# Editing an antibody against an ArsR family regulator

The surface this antibody covers combines acidic helices, an arginine-bearing loop, a small hydrophobic patch and a tail rich in leucine and aspartate. It belongs to an ArsR family transcriptional regulator from Haloferax sulfurifontis.

Target sequence: MAMDLEYDGGGSSENALEKLLTPVSKVSILRALLDARVPMNPTDICETAGLSKNAWYDNAEDLIDLGAVKKVGDAGNSPIYMANRENELVRALERVYDIAAARDRDDPADKAMLDVPDELLSDDG

Starting antibody variable domains: VH: QVQLQESGPGLVKPSETLSLTCTVSGYSISSGSPWGWIRQPPGKGLEWIGSIYSFGYAEYNPSLKTRVTISVDTSKNQFSLKLSSVTAADTAVYYCARDGYRKIKGSGRTFLRLDIWGQGTMVTVSS VL: QSALTQPPSASGSPGQSVTISCTGTSSEFGRYNDVSWYQQHPGKAPKLMIYEVSKRPSGVPDRFSGSKSGNTASLTVSGLQAEDEADYYCSSHPRGPLAVFGGGTKLTVL

Computed backbone of the complex, before any changes:
Amino acid sequence: MAMDLEYDGGGSSENALEKLLTPVSKVSILRALLDARVPMNPTDICETAGLSKNAWYDNAEDLIDLGAVKKVGDAGNSPIYMANRENELVRALERVYDIAAARDRDDPADKAMLDVPDELLSDDG
Amino acid sequence: QVQLQESGPGLVKPSETLSLTCTVSGYSISSGSPWGWIRQPPGKGLEWIGSIYSFGYAEYNPSLKTRVTISVDTSKNQFSLKLSSVTAADTAVYYCARDGYRKIKGSGRTFLRLDIWGQGTMVTVSS
Amino acid sequence: QSALTQPPSASGSPGQSVTISCTGTSSEFGRYNDVSWYQQHPGKAPKLMIYEVSKRPSGVPDRFSGSKSGNTASLTVSGLQAEDEADYYCSSHPRGPLAVFGGGTKLTVL
């Protein structure tokens, strides 16, 4: 831009992909919801994503507005959410995660999660 | 005991819509699990058609997506399949199934398996 | 839709062990490692025999076992009995509730 007087007003204008992926907290939220494959409340999302409640609330409305996350109901007083796999960007991002996970398959943390003892698991009913 | 039972016409004419209902007993359909439809043509393997959650969110096999609709009626504890524009290739036994899950405590990660199946209903597409 | 690859048939004599393989790509298995195995007798619905690669539902005998190494899952039936003669399907959930099945293996007890 050289020094012209371009008033884009939206130097913060991002394409849909950039909005979906920034800040990295959004990536963490989407990965958590994609991994869950069942509805999650904000506490579960934060624990899974390794985020504070503030990080969830700072990013949740953008993810919903982008159509990447859907509120799907309430469990008691807590809203519950899922990743929106009807969104083509979300489906593409899930494939990115699948590829990345395959490259990281020797990660000890991932292997420990695959060998979880029954007493650390809960059933849907 | 949780039980799933398919119901609907066993004979459907070509170009018409196949319509089936799965009735769930002994368990609430609103429990968070996905609920699936799977079919098996005579002498062939299993094919996932699609699944639905009780709040109405459905996912479909891409090869069938343009012709398939799955719906849920929580007041009747039922979910249903419609497959439009059928041909002889759609002749199969149709199963409904629960996609049960286990969740890691303190984590959102889950494991899925189709743990409860209906008995299956044969649908023949023929003139 | 992709499918997992199984041998079309397998056989063994009573009392022996038989292993059925299930091979796929990383994308066909996905990142959840929730491989299941189903037994299907003629005219009957599939029955879950193994889930989460190696776990057995209540009521399934411990002579049924599962494992996975890399992109190959295996079902082993030890102490083979006549009633084990059936079709066996592997399955995974690679994305959300999407289920991918193997082509099936007819197990014959000789």

All structures and binding effects here are model predictions, not experimental findings. Antibody residues are labelled heavy or light and numbered sequentially along each chain; unlabelled residues belong to the target. Each mutant is built on and compared with the baseline, the best design so far.

## 1. What do heavy Lys105 to Arg and heavy Gly108 to Ser do?

Prediction: Binding is essentially unchanged. The pose shifts, heavy 105 releases Glu119, Leu120 and Leu121, and heavy 108 loses its hydrogen bond to Thr48. New contacts with Lys70 and Gly73 may compensate. The baseline stays.

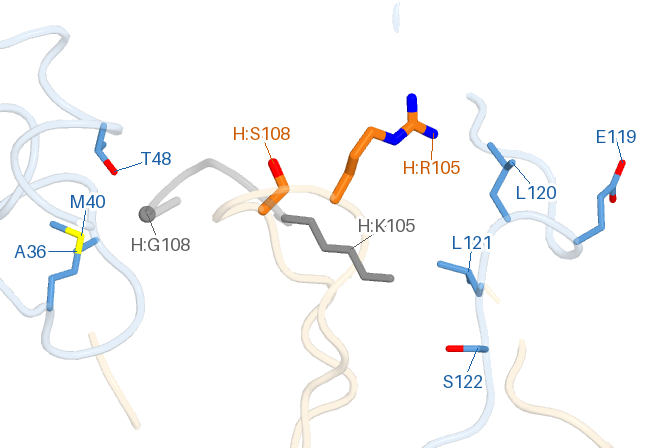
Heavy Lys105 to Arg and Gly108 to Ser with target Thr48 and Leu120; old side chains are gray, new ones orange, target residues blue. Throughout, dashed lines are the polar contacts of just the one model drawn; the text goes by what most predictions agree on, which may be fewer bonds.

## 2. Does heavy Lys103 to Arg matter?

Prediction: The edit is harmless, but is not kept. The salt bridge to Asp44 disappears, while the backbone hydrogen bonds to Ser122 survive.

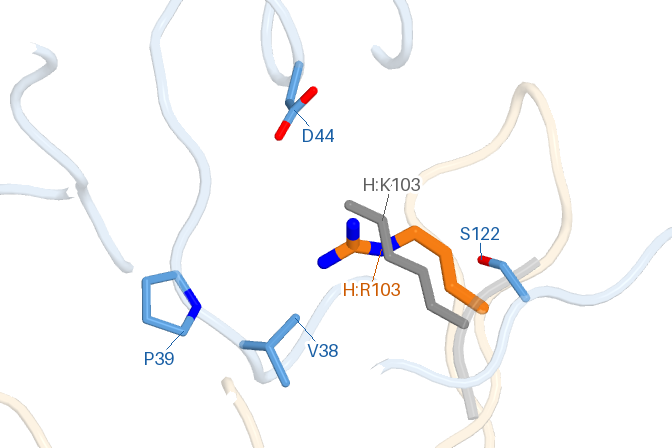
Heavy Lys103 to Arg, with target Asp44 and Ser122.

## 3. What about heavy Lys103 to Ile?

Prediction: Isoleucine impairs binding. It trades the Asp44 salt bridge for packing against Val38. Arginine loses that bridge harmlessly, so the cost may lie with heavy Lys105, which sheds several tail contacts.

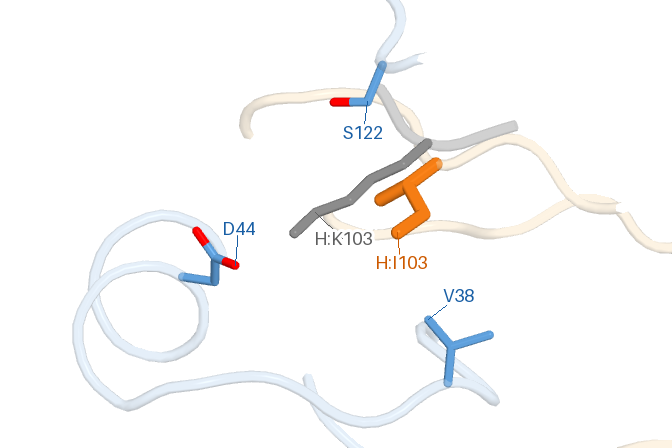
Heavy Lys103 to Ile, with target Val38 and Asp44.

## 4. How does heavy Lys103 to Arg fare alongside heavy Ile104 to Leu?

Prediction: The pair improves binding and enters the baseline. Heavy Arg103 now keeps the Asp44 bridge and rests against Met40, while heavy Leu104 adds Leu120 to the existing Met113 and Leu121 contacts. Since arginine alone is neutral, leucine's different branching probably helps, independently or together with it.

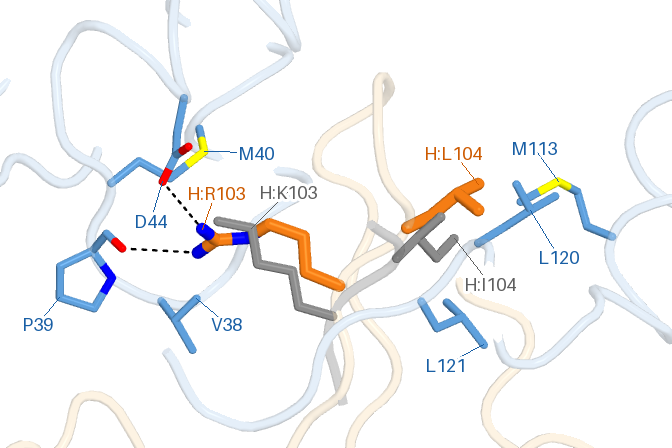
Heavy Lys103 to Arg and Ile104 to Leu, with target Met40, Asp44 and Leu120.

## 5. What follows from heavy Ser33 to Arg and heavy Arg102 to Lys?

Prediction: Together they are harmful. Heavy 33 loses its hydrogen bond to Asp124, and the pose moves. Heavy Lys102 still touches Leu121 but misses Asp118: preserving a charge need not preserve a salt bridge.

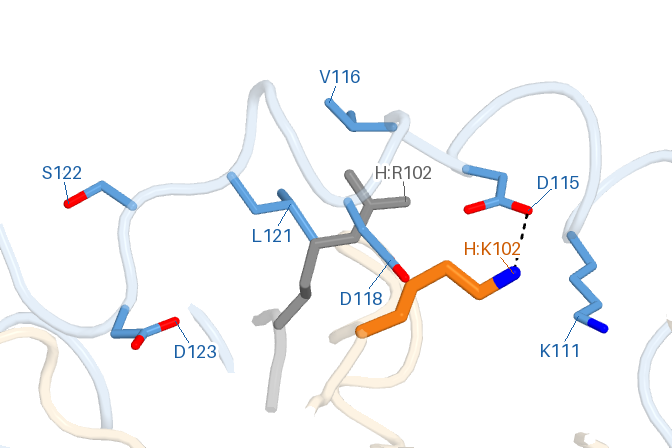
Heavy Arg102 to Lys, with target Asp118 and Leu121.

## 6. How do heavy Arg98 to Lys and heavy Thr110 to Tyr fare?

Prediction: Binding is impaired. Heavy Lys98 gains a salt bridge to Asp124, but heavy Tyr110 lacks threonine's hydrogen bonds to the Asp35 and Ala36 backbone. Its packing against Arg37 and Val38 may be a poor substitute.

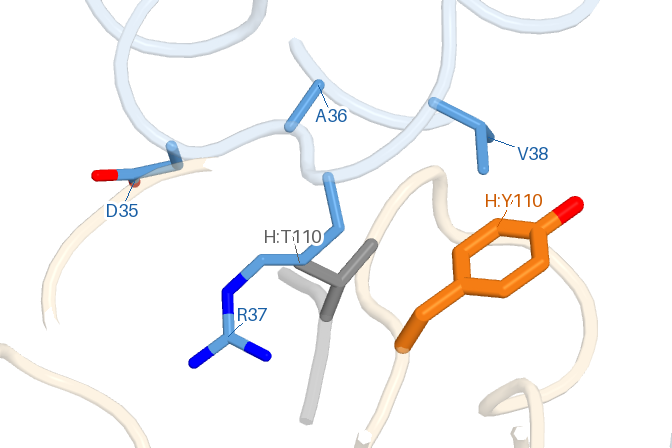
Heavy Thr110 to Tyr, with target Asp35 through Val38.

## 7. What happens with heavy Arg103 to Asn and heavy Gly106 to Arg?

Prediction: The combination is harmful. The shorter, neutral heavy Asn103 loses Met40, Asp44 and Ser122, while heavy 106 still only grazes Glu47 and Thr48. The antibody shifts, and heavy Arg102 releases Asp118 and Leu121.

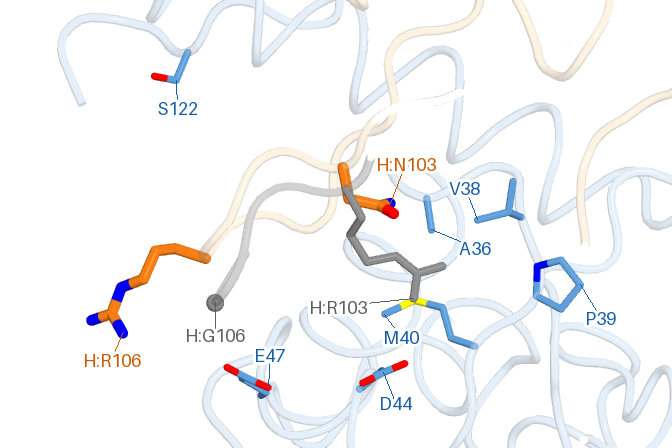
Heavy Arg103 to Asn and Gly106 to Arg, with target Asp44 and Glu47.

## 8. What does light Tyr32 to Phe do?

Prediction: This edit is helpful and is carried forward. Removing the hydroxyl costs a hydrogen bond to the Leu34 backbone, but the ring stays against Asp35 and Arg37. Heavy Arg103 gains hydrogen bonds to Thr48 and Ser122, so the benefit may be indirect.

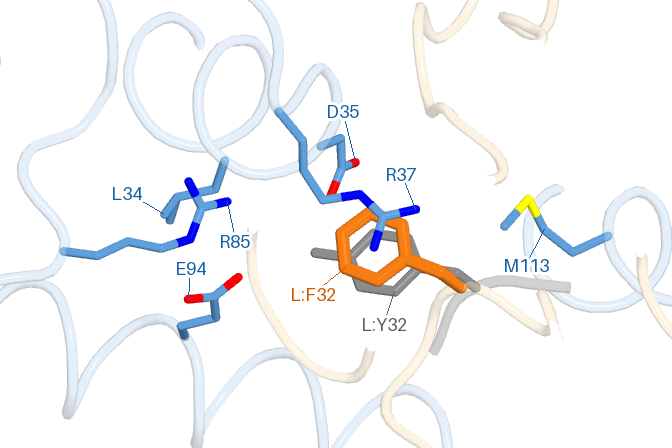
Light Tyr32 to Phe, with target Leu34, Asp35 and Arg37.

## 9. Does heavy Gly106 to Met make a difference?

Prediction: Methionine impairs binding. Neither residue makes much contact, but heavy Arg103 loses Thr48 and light Arg95 loses Glu94. The loop may need glycine's flexibility, which would also fit mutant 7.

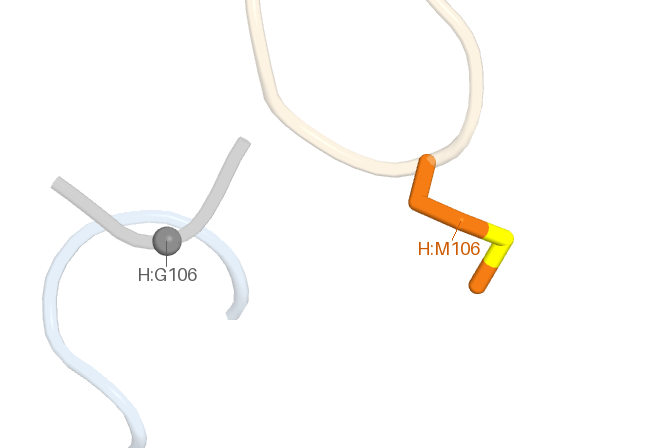
Heavy Gly106 to Met, with the old binder overlaid on the new pose.

## 10. What about heavy Arg102 to Tyr with light His93 to Tyr?

Prediction: Binding is severely impaired. Light 93 keeps its backbone hydrogen bond to Arg37, but heavy 102 loses Asp118 and Leu121 as the pose changes. Removing a positive charge beside the acidic tail is a plausible cause, though neither edit is tested alone.

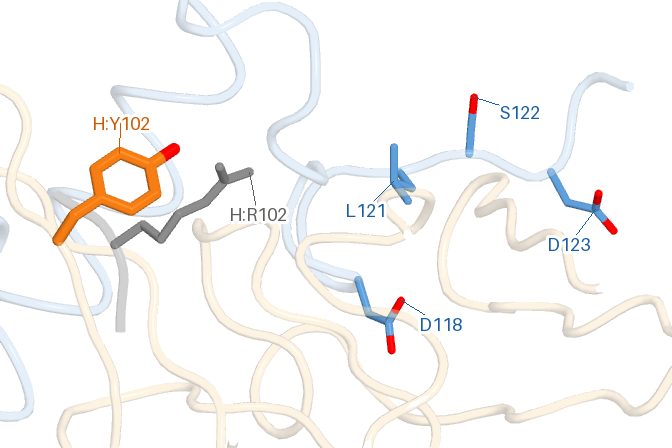
Heavy Arg102 to Tyr, with target Asp118 and Leu121.

## 11. What comes of heavy Tyr53 to Asp and heavy Leu104 to Ile?

Prediction: The pair is very harmful, and the pose is too uncertain to interpret. In the baseline, heavy Tyr53 lies against Met82 and hydrogen-bonds to the Arg37 backbone, while heavy Leu104 meets Leu120 and Leu121. A short, charged aspartate seems ill suited to the ring's role.

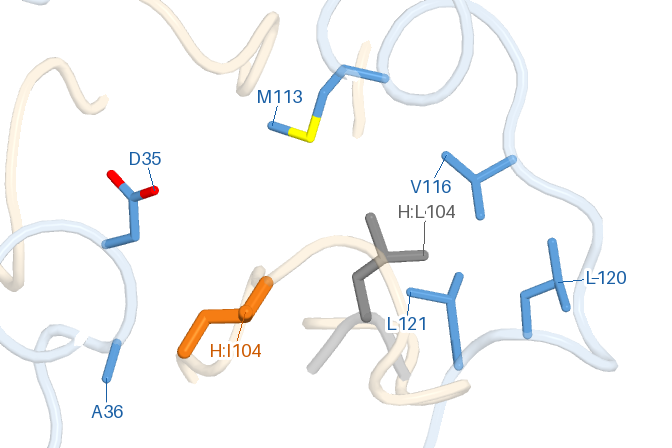
Heavy Leu104 to Ile, overlaid on the baseline pose, with target Leu120 and Leu121.

## 12. How do heavy Arg102 to Leu and light Lys55 to Val affect binding?

Prediction: They strongly impair it. Both original residues form salt bridges with Asp118, which neither hydrophobic replacement can do. Heavy Leu102 sits against Ser122 and Asp123 instead, and heavy Lys105 lets go of Leu120.

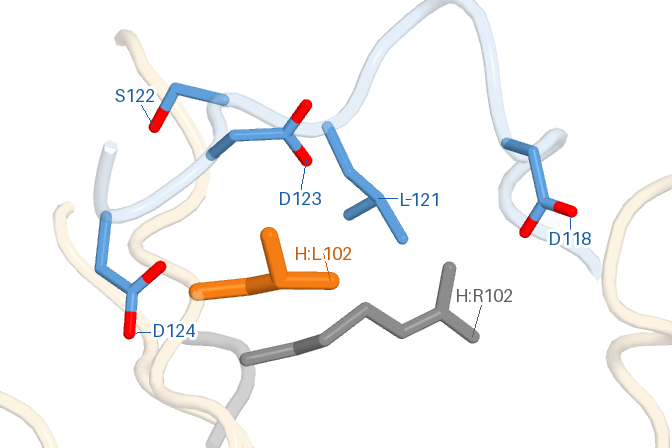
Heavy Arg102 to Leu, with target Asp118, Ser122 and Asp123.

## 13. What if heavy Arg102 to Tyr accompanies heavy Thr110 to Lys?

Prediction: The effect is very harmful. The pose shifts, the heavy 102 bridge to Asp118 breaks, and heavy 110 loses its hydrogen bonds along Asp35, Ala36 and Arg37. Heavy Arg113 ends up near Arg37, possibly adding repulsion.

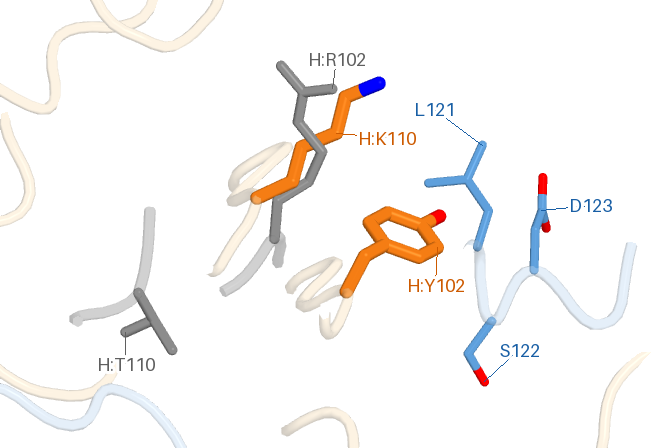
Heavy Arg102 to Tyr and Thr110 to Lys, old binder overlaid on the new pose, with target Leu121 through Asp123.

## 14. What do heavy Gly108 to Leu and light Phe32 to Gly change?

Prediction: Binding is greatly impaired. Heavy 108 only skims the target either way, whereas light Gly32 gives up the packing against Asp35 and Arg37. Read alongside mutant 8, this suggests that the ring matters more than the hydroxyl, although heavy Leu108 may share the blame.

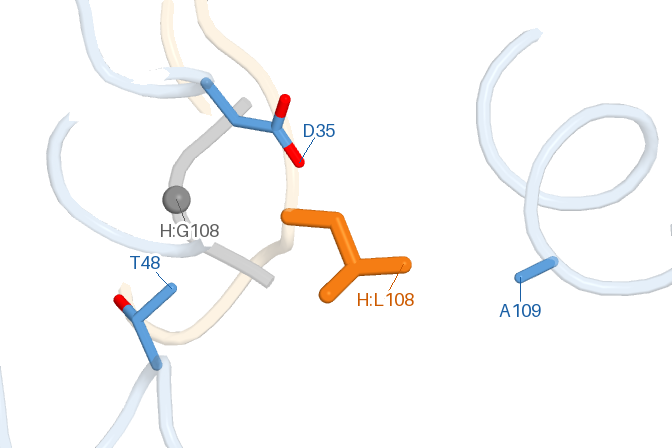
Heavy Gly108 to Leu, old binder overlaid on the new pose, with target Asp35 and Thr48.

## 15. How about heavy Phe55 to Tyr and heavy Phe111 to Leu?

Prediction: The pair is harmless, and the baseline stands. Heavy Tyr55 keeps Val72 and exchanges Ile80 for Pro39 and Met82. Heavy Leu111 loses Met113 and Leu121, perhaps offset by a salt bridge from heavy Glu59 to Arg85.

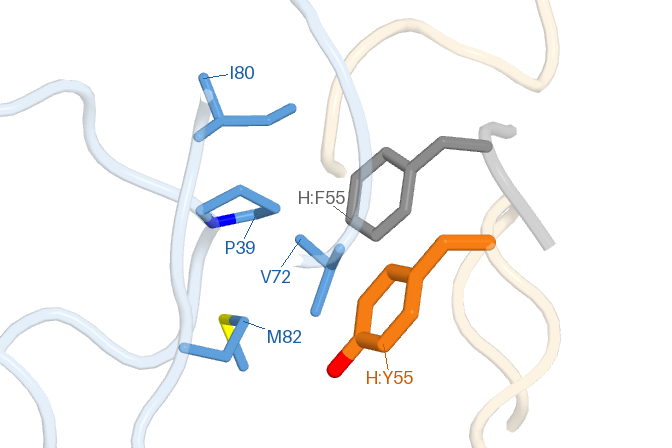
Heavy Phe55 to Tyr, with target Pro39, Val72, Ile80 and Met82.

## 16. What results from heavy Phe111 to Trp and light Arg31 to Pro?

Prediction: These edits severely impair binding, with no reliable pose to inspect. Baseline light Arg31 forms salt bridges with Asp35, Glu94 and Asp98, which proline cannot replace. Tryptophan might also crowd the spot where heavy Phe111 meets Met113 and Leu121.

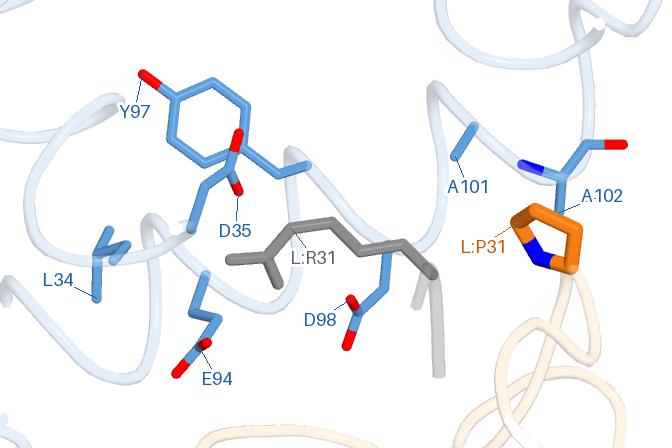
Light Arg31 to Pro, overlaid on the baseline pose, with target Asp35, Glu94 and Asp98.

## 17. What happens with heavy Pro34 to Ile and heavy Phe111 to Pro?

Prediction: Binding improves, and both edits are kept. Each new residue merely brushes Arg37, and heavy 111 leaves Met113 and Leu121. Elsewhere, Leu120 contacts vanish, while heavy Glu59 pairs with Arg85 and heavy Arg109 hydrogen-bonds to Tyr97. These contacts do not clearly explain the gain; altered loop shape might.

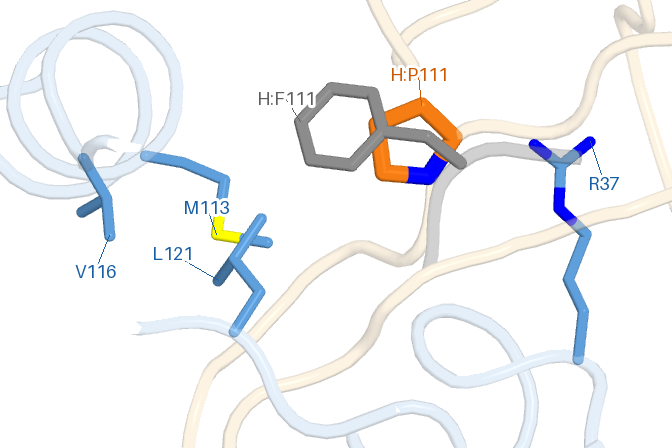
Heavy Phe111 to Pro, with target Arg37, Met113 and Leu121.

## What does this target want from a binder?

The best design combines heavy Pro34 to Ile, Lys103 to Arg, Ile104 to Leu and Phe111 to Pro with light Tyr32 to Phe. It is predicted to bind far better than the starting antibody, with a confidently modelled interface.

Its sequence: VH: QVQLQESGPGLVKPSETLSLTCTVSGYSISSGSIWGWIRQPPGKGLEWIGSIYSFGYAEYNPSLKTRVTISVDTSKNQFSLKLSSVTAADTAVYYCARDGYRRLKGSGRTPLRLDIWGQGTMVTVSS VL: QSALTQPPSASGSPGQSVTISCTGTSSEFGRFNDVSWYQQHPGKAPKLMIYEVSKRPSGVPDRFSGSKSGNTASLTVSGLQAEDEADYYCSSHPRGPLAVFGGGTKLTVL

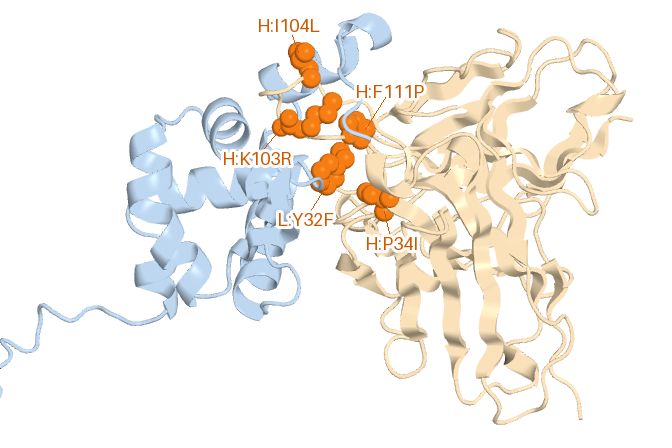
The final complex, with the target pale blue, the binder pale orange and changed side chains as orange spheres.

The predictions favor surrounding Arg37 with complementary chemistry: an aromatic ring at light 32, an acid at light 34, a hydrophobic side chain at heavy 112, and a small hydrogen-bonding threonine at heavy 110. Aromatics at heavy 53 and 55 cover the patch of Pro39, Val72 and Met82. Light Arg31 meets the acidic helices, and heavy Glu59 complements Arg85.

Near the tail, they favor heavy Tyr101 against Val38 and Asp124, heavy Arg102 and Leu104 against Leu121, and a long, positive side chain at heavy 103. Every mutant replacing heavy Arg102 fares worse, although each carries another edit and the final model lacks that residue's Asp118 bridge.

The predictions argue against bulk at heavy 106 or 110, stripping the rings from heavy 53 or light 32, and removing positive charges that face the target's acids. Much of that evidence comes from paired edits, so each residue's share remains an inference.